A binder for this site on ribosomal protein bL19 from Francisella tularensis has to cover hydrophobic side chains scattered over a helix, a strand and several loops, while accommodating the charged groups and exposed backbone between them. All structures and binding effects described here are computed predictions, not bench measurements.

Target sequence: MKNKFVELVEKSQLRTDLPEFNPGDSITVNLWIKEGDKQRIQAFKGFVLRKRNRGLHSAFTVRKMSSGMGVERTFQTHSPLIDSIIVEKRADVRRAKLYYMRGLTGRAARIKEKV

Starting 73-residue minibinder: GLVLFYNPRRGILGVEIQEGDNYIPIAATQDRKLAAELIRAALEIDPDAHRERRILEPATREDALRLAEELEQ

In silico complex, binder last:
Amino acid sequence: MKNKFVELVEKSQLRTDLPEFNPGDSITVNLWIKEGDKQRIQAFKGFVLRKRNRGLHSAFTVRKMSSGMGVERTFQTHSPLIDSIIVEKRADVRRAKLYYMRGLTGRAARIKEKV
Amino acid sequence: GLVLFYNPRRGILGVEIQEGDNYIPIAATQDRKLAAELIRAALEIDPDAHRERRILEPATREDALRLAEELEQ
């Protein structure tokens, strides 16, 4: 016997309002954050290090390209906290190079924009 | 416990299970009727699920109704 909640969960759908993006792309993730008793959108801009497609559990990791501090953040793809994603630059489709670039640091991290 | 996330700008409800510092997604929908049913059902299972809301809600009832009208277009 299924309870009502399980039946409703089985009807859930993945969000469809985000653009397609791939490892190596430069993206901006606009997130809702709570500051005290109010909420605002915070942008996290960087390039995609990795992306896993696991249905509702899909996630991706972005490395921020800010001055001298390498910050990585992993996001749940279908989280309502993600307001939007903007693809700034698309990478060349040489996926294997992303592991190589992560290992080289700084100098080699620049990725060619894909048309 | 259960955690409810609603983004009114995108019309997305998420339901997650909180286990310590980990949040495990178990449902998501952009269907408003299903979202309302999930909220009510989640509160029957865990009456405190509403207290972990982490996303923007309309500031007033009028804002929520305006959003609903826009989504119906």
């Amino acid at each position: 016997m299924k309870n009502k909640f399980v039946e409703l969960v089985e009807k859930s759908q993945l969000r469809t309002d985000l653009p397609e993006f791939n490892p190596g792309d430069s993206i901006t993730v606009n997130l809702w954050i709570k500051e005290g008793d109010k909420q605002r959108i915070q942008a996290f801009k960087g390039f995609v290090l990795r992306k896993r497609n696991r249905g509702l559990h899909s996630a991706f990791t972005v490395r921020k390209m800010s001055s001298g501090m390498g910050v990585e953040r992993t996001f749940q793809t279908h989280s309502p906290l993600i307001d939007s994603i903007i693809v700034e630059k698309r990478a060349d489709v040489r996926r294997a190079k992303l592991y190589y670039m992560r290992g080289l640091t700084g100098r080699a991290a620049r990725i060619k924009e894909k048309v | 416990g259960l955690v409810l996330f609603y983004n009114p700008r995108r019309g997305i409800l998420g339901v997650e299970i909180q286990e310590g510092d980990n949040y495990i997604p178990i449902a998501a929908t952009q269907d408003r009727k299903l979202a309302a049913e999930l909220i009510r059902a989640a509160l029957e299972i865990d009456p405190d699920a509403h207290r972990e809301r982490r996303i923007l809600e309309p500031a007033t009832r009028e804002d929520a109704l305006r959003l609903a009208e826009e989504l119906e277009q």

At the start, the binder's first helix lies against target F5, L8 and V9, its sheet covers target P80, and its loops reach target W32 and D83. Each candidate makes a few swaps in the parent sequence, meaning the best design so far.

The first candidate carries A28I, E52Q and P58N. Binder A28, in the third strand, makes a backbone hydrogen bond with target Q13; the two loop residues have no stable partner. All told, the variant is predicted to bind about as well as the parent, which stays. I28 keeps the bond and reaches target L14, L56, H78 and P80, while N58 hydrogen-bonds to target K34. Why these additions bring no benefit is unclear.

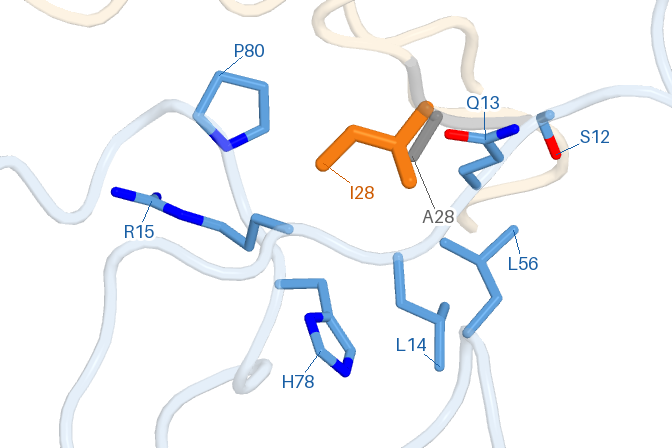
A28I, with the old side chain gray, the new one orange, and target residues including Q13, L14 and L56 blue. Here and below, any dashes link polar atoms that lie close in one sampled model; the description keeps to bonds found in a majority of the models.

Next come R9Y and I45L. Binder R9 rests on target W32 and forms a salt bridge with D83, while helical I45 touches target F5. Following these swaps, the complex shows essentially unchanged predicted binding, so neither is kept. Y9 retains the tryptophan contact without the salt bridge, and L45 still meets target F5. New contacts elsewhere may offset the lost charge pair.

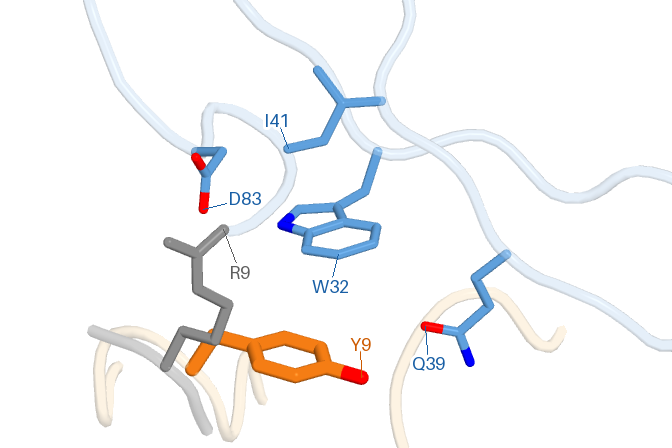
R9Y beside target W32, Q39, I41 and D83.

The binder is then altered by G14Y, E16A and L56G. In its second strand, G14 grazes target P80 and E16 has no steady contact; its loop residue L56 leans on target W32. Its predicted grip is greatly loosened. No reliable bound arrangement emerges, so crowding by tyrosine and loss of the leucine's packing are only plausible causes.

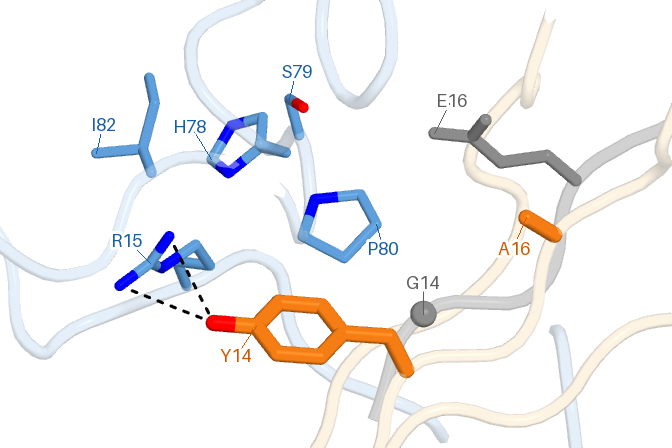
G14Y and E16A with target H78, S79 and P80.

Another candidate combines R10K, A28V and E52Q. Binder R10 holds target D83 through a salt bridge and a hydrogen bond to its backbone, A28 pairs with target Q13, and E52 is unengaged. Modeling suggests that the binder gains affinity, and this becomes the parent sequence. V28 adds packing on target L14 and L56. K10 merely rests against target D83, which now hydrogen-bonds to binder N7. Valine suits strands and plausibly fills a hydrophobic gap, though its contribution is not isolated.

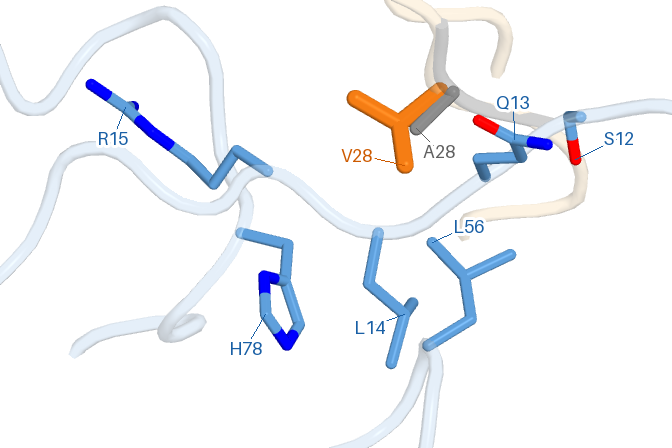
A28V among target Q13, L14, L56 and H78.

Now take T29Y, I55D and L56T. Binder T29 brushes target Q13, I55 spans target W32, I33, K34, Q39 and L81, and binder L56 shares W32 and L81. All told, this variant is predicted to bind far more weakly. Its placement is uncertain, but putting charged and polar groups on a largely hydrophobic patch is probably costly.

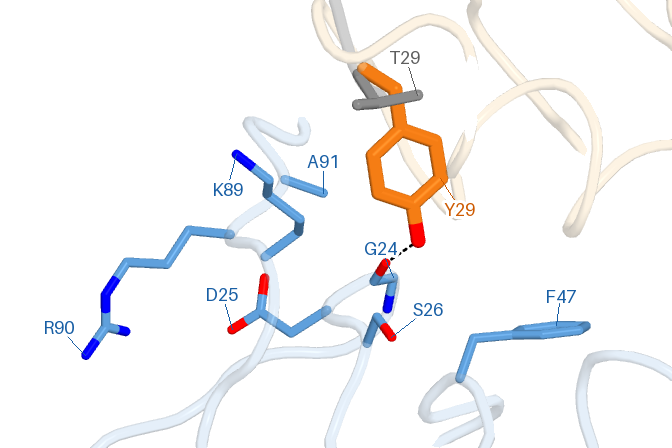
T29Y, with the old binder laid onto the new pose, near target D25, F47 and R90.

L2W and L56Y enlarge two binder leucines, the first touching target F5 and the second target W32 and L81. Following the swaps, the complex shows impaired predicted binding. W2 still meets target F5, whereas Y56 makes a backbone hydrogen bond to target Q39 and gives up the leucine's packing. The ring may fit poorly there, although W2 could share the blame.

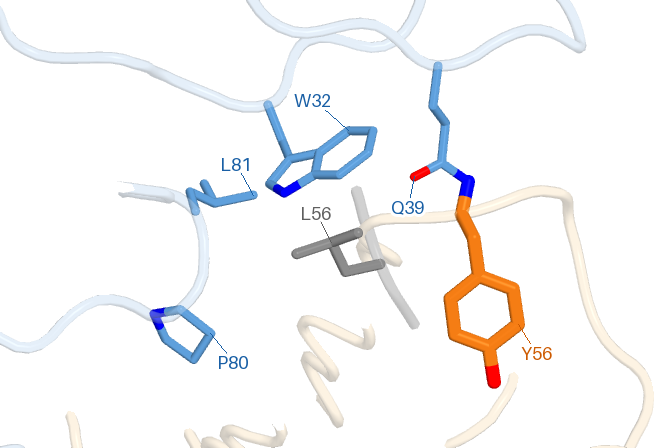
L56Y beside target W32, Q39, P80 and L81.

The binder's loop is altered by I55P and E57G. I55 lies across target W32 through K34, Q39 and L81, while E57 has no lasting contact. The predicted grip is tightened, and both swaps enter the parent sequence. P55 keeps those partners except target Q39. Proline restricts the backbone and may hold the loop in a useful shape, though glycine could also help it turn.

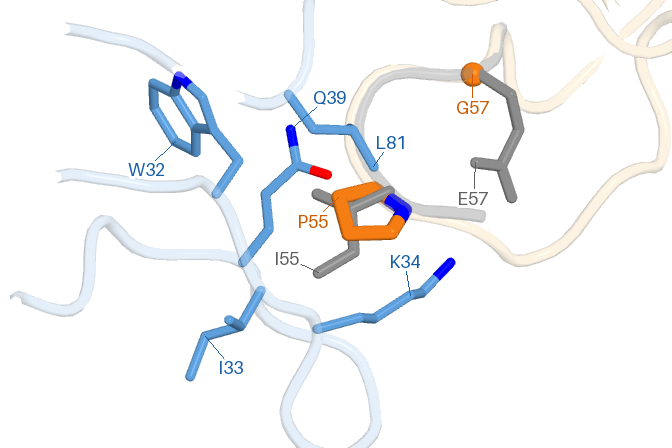
I55P and E57G with target W32, I33, K34 and L81.

With I45W and L56V, the residues replaced are binder I45, on target F5, and binder L56, which covers target W32 and L81 and now bonds to Q39 through its backbone. Modeling suggests that the binder loses affinity. W45 spreads onto target N3 and V6, but V56 keeps only target W32. Valine is probably too short to stand in for leucine.

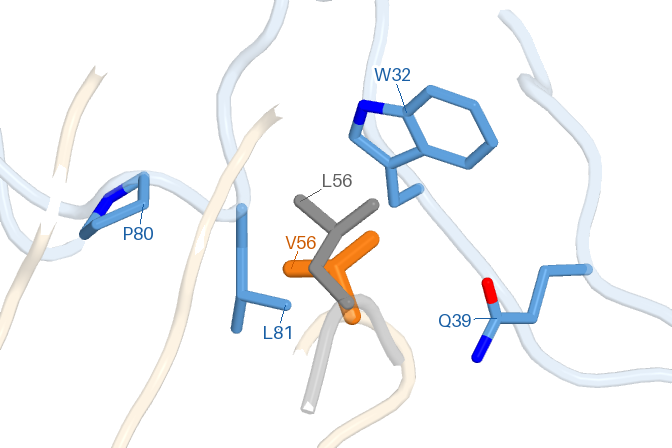
L56V near target W32, Q39 and L81.

V28A and P55I restore two starting residues. Binder V28 touches target L56 and pairs with Q13; P55 sits on target W32 through K34 and L81. All told, the variant is predicted to bind much more weakly. A28 keeps the backbone bond but loses the packing, while I55 keeps proline's partners and adds target Q39. This fits a role for filling space at binder position 28 and for loop shape at 55.

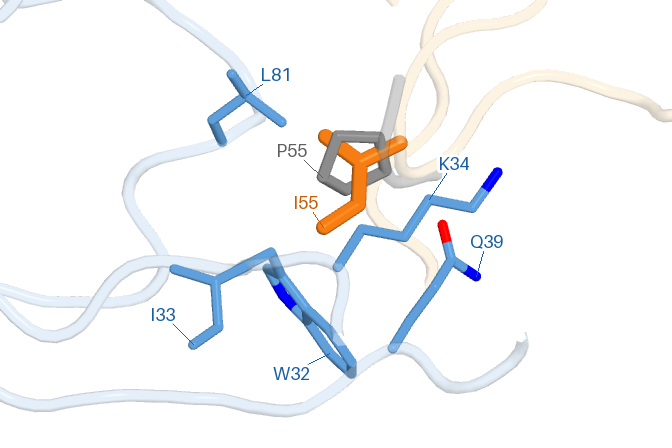
P55I against target W32, K34, Q39 and L81.

The next swaps are F5I, D48N and R61Y. The binder's own F5, in its first strand, covers target P80 and L81; the other two make no steady contact. Following these changes, the complex shows improved predicted binding, and all three join the parent sequence. I5 touches the same pair, and N48 and Y61 remain unengaged. Isoleucine may fit the strand better, but the contacts do not explain the gain.

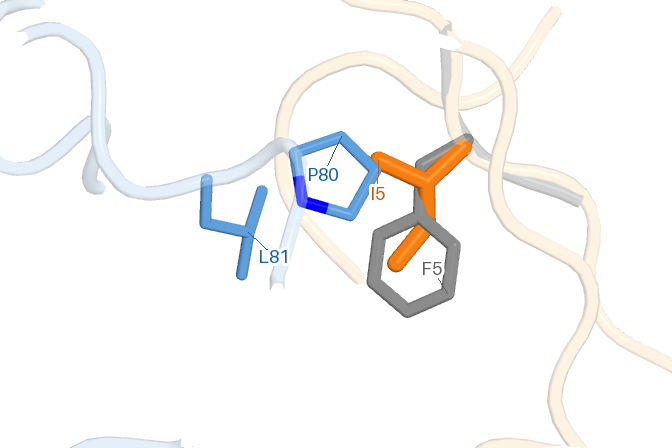
F5I over target P80 and L81.

The binder is altered by P55I and P58A, replacing one proline that sits on target W32 through K34 and L81 and another with no stable partner. Its predicted grip is loosened. I55 packs only against target L81, with a backbone bond to Q39, and binder L56 loses its own bond to that glutamine. The loop appears to shift without its prolines.

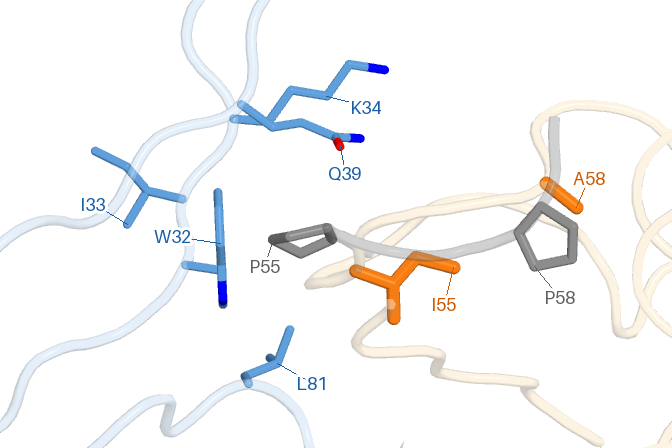
P55I and P58A with target W32, K34, Q39 and L81.

Consider K10H, L13M and I45M. Binder K10 rests on target D83, L13 skims target P80, and I45 meets target F5. Modeling suggests that the binder roughly retains its affinity, and the parent stands. The replacements keep those partners, and H10 adds a hydrogen bond to the backbone of target D83. Lost packing elsewhere, including binder R9 on target W32, may cancel any benefit.

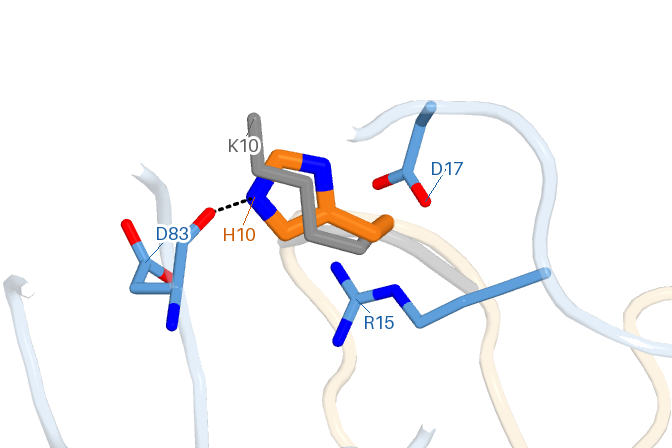
K10H near target R15, D17 and D83.

In the candidate with I5Y, R9E and Y23T, the outgoing I5 covers target P80 and L81, R9 engages target W32 and D83, and Y23 has a backbone bond to target Q76. All told, the variant is predicted to bind far more weakly. Y5 keeps its partners, but T23 disengages and E9 puts a negative charge beside target D83. Repulsion is a likely contributor, since the earlier candidate with neutral tyrosine there was tolerated.

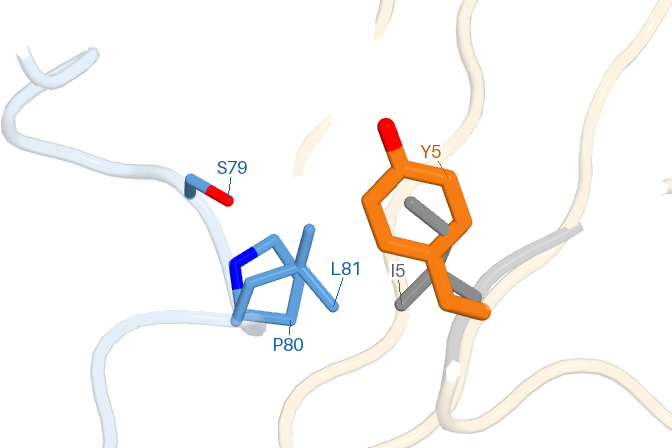
I5Y beside target S79, P80 and L81.

G14I and Q52D replace a binder glycine that just reaches target P80 and a glutamine with a backbone bond to target K34. Following these swaps, the complex shows severely impaired predicted binding. I14 presses on target P80, and D52 loses contact while binder R53 takes over the bond. Both candidates that enlarge G14 fare badly, suggesting little room there, although neither changes it alone.

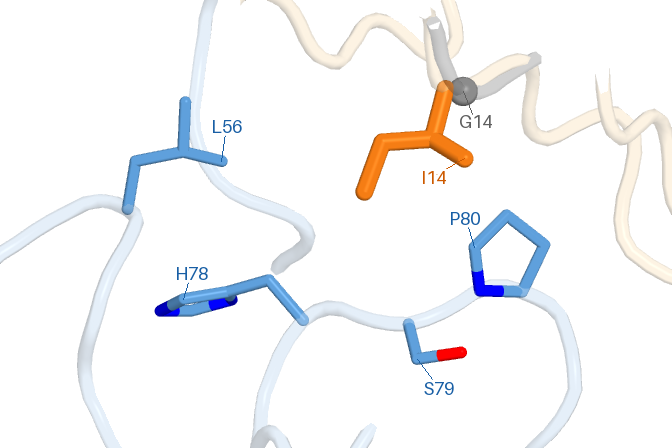
G14I facing target L56, H78, S79 and P80.

Next the binder is altered by I5F, R53S and P55K. I5 lies on target P80 and L81, R53 has no regular partner, and P55 covers the patch around target W32. The predicted grip is loosened. Binder F5 keeps the same contacts and S53 grazes target Q39, but K55 only skims target K34, Q39 and L81. A flexible cation next to target K34 seems a poor substitute for compact proline.

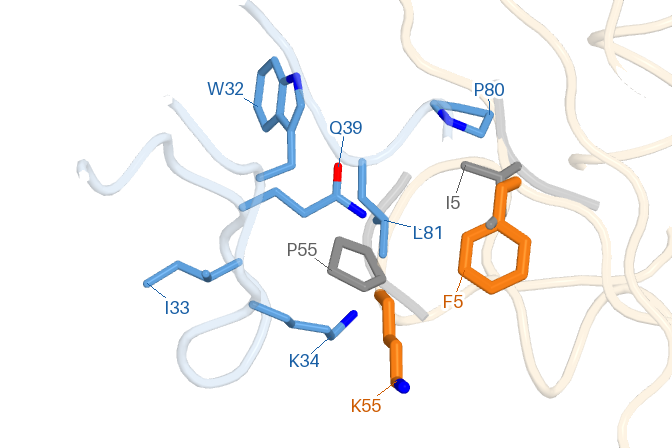
P55K and I5F with target W32, K34, P80 and L81.

R53L, P55M and L56I all fall in the same binder loop, where R53 is free and P55 and L56 share target W32 and L81. Modeling suggests that the binder loses affinity. L53 reaches target L81, M55 touches only target W32 and Q39, and I56 keeps its packing without the backbone bond to target Q39. Hydrophobic character alone appears insufficient here.

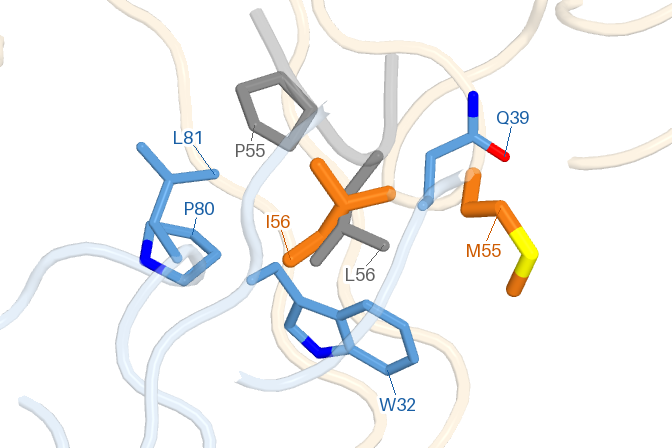
P55M and L56I, with the old binder laid onto the new pose, near target W32, Q39 and L81.

Then come P25Y, I26M and P55W. Binder P25 touches target L56, H57 and Q76, I26 meets target F5, and P55 occupies the target's W32 patch. All told, the variant is predicted to bind much more weakly. Y25 trades target H57 for S79 and P80, M26 stays on target F5, and W55 adds target Q39. However, binder I5, V28 and L56 each lose an interaction, so the large rings may displace the surrounding interface.

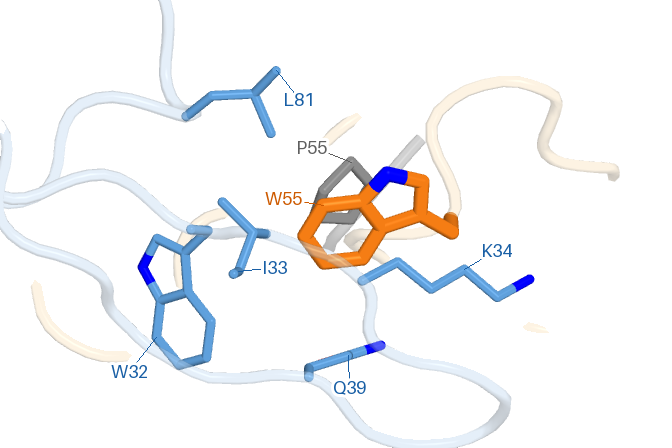
P55W against target W32, I33, K34, Q39 and L81.

I5M, N7K and V28Y change the binder's sheet. I5 covers target P80 and L81, N7 hydrogen-bonds to target D83 and the P80 backbone, and V28 engages target Q13, L14 and L56. Following the swaps, the complex shows sharply impaired predicted binding. There is no dependable structure to interpret, but tyrosine may overfill valine's space, and lysine is unlikely to reproduce asparagine's bonding geometry.

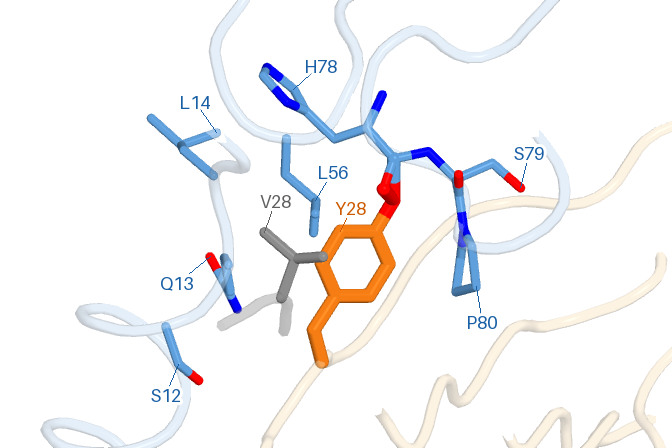
V28Y with target Q13, L14, L56 and H78.

The binder is altered by L38I, A41M and L56S. Its helical L38 touches target F5, L8 and V9, its A41 meets target F5, and its L56 covers target W32 and L81. The predicted grip is greatly loosened. I38 keeps only target L8, M41 adds target K4, and S56 bonds to the backbone of target W32 but leaves L81. Binder P55 also sheds most of its packing, so both hydrophobic patches probably suffer.

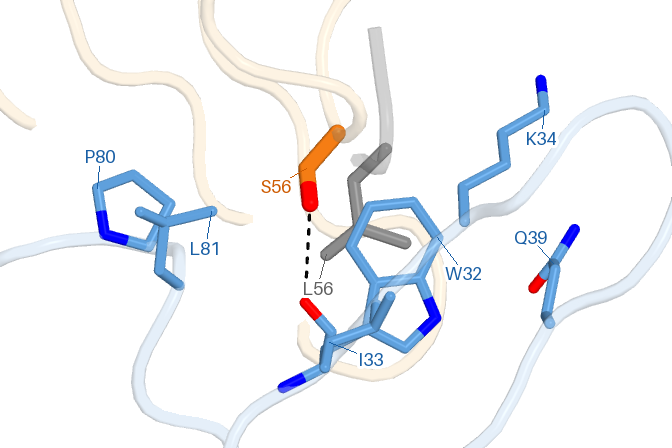
L56S near target W32, K34, Q39 and L81.

The best design overall carries F5I, R10K, A28V, D48N, E52Q, I55P, E57G and R61Y. It is predicted to bind far better than the start, with a confidently modelled interface.

Final sequence: GLVLIYNPRKGILGVEIQEGDNYIPIAVTQDRKLAAELIRAALEIDPNAHRQRRPLGPATYEDALRLAEELEQ

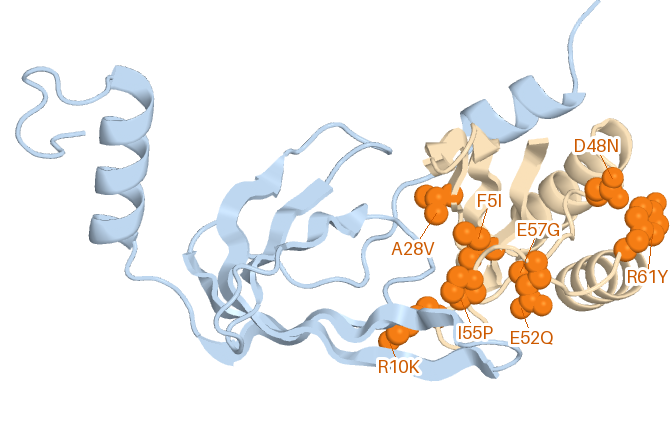
The whole final complex, with the target pale blue, the binder pale orange, and side chains that differ from the start as orange spheres.

The predictions favor compact hydrophobic side chains that fit closely, with the caveat that every candidate changes several residues at once. On the target's W32 and L81 patch, they favor proline at binder position 55 followed by leucine. At binder 28, valine combines backbone pairing to target Q13 with packing on target L14 and L56, and isoleucine seems tolerated. Binder I5 covers target P80 and L81, while binder L38 and its nonpolar neighbors cover the target helix around F5.

Near target D83, the favored arrangement is a hydrogen-bonding asparagine at binder 7 with basic residues at 9 and 10, though candidates lacking either charge hold their own. The predictions argue against an acid at binder 9, larger residues in place of G14, big rings at 25, 28 or 55, and short or polar replacements for binder L56. Extra contact is not enough in these models, particularly when it disturbs packing that is already in place.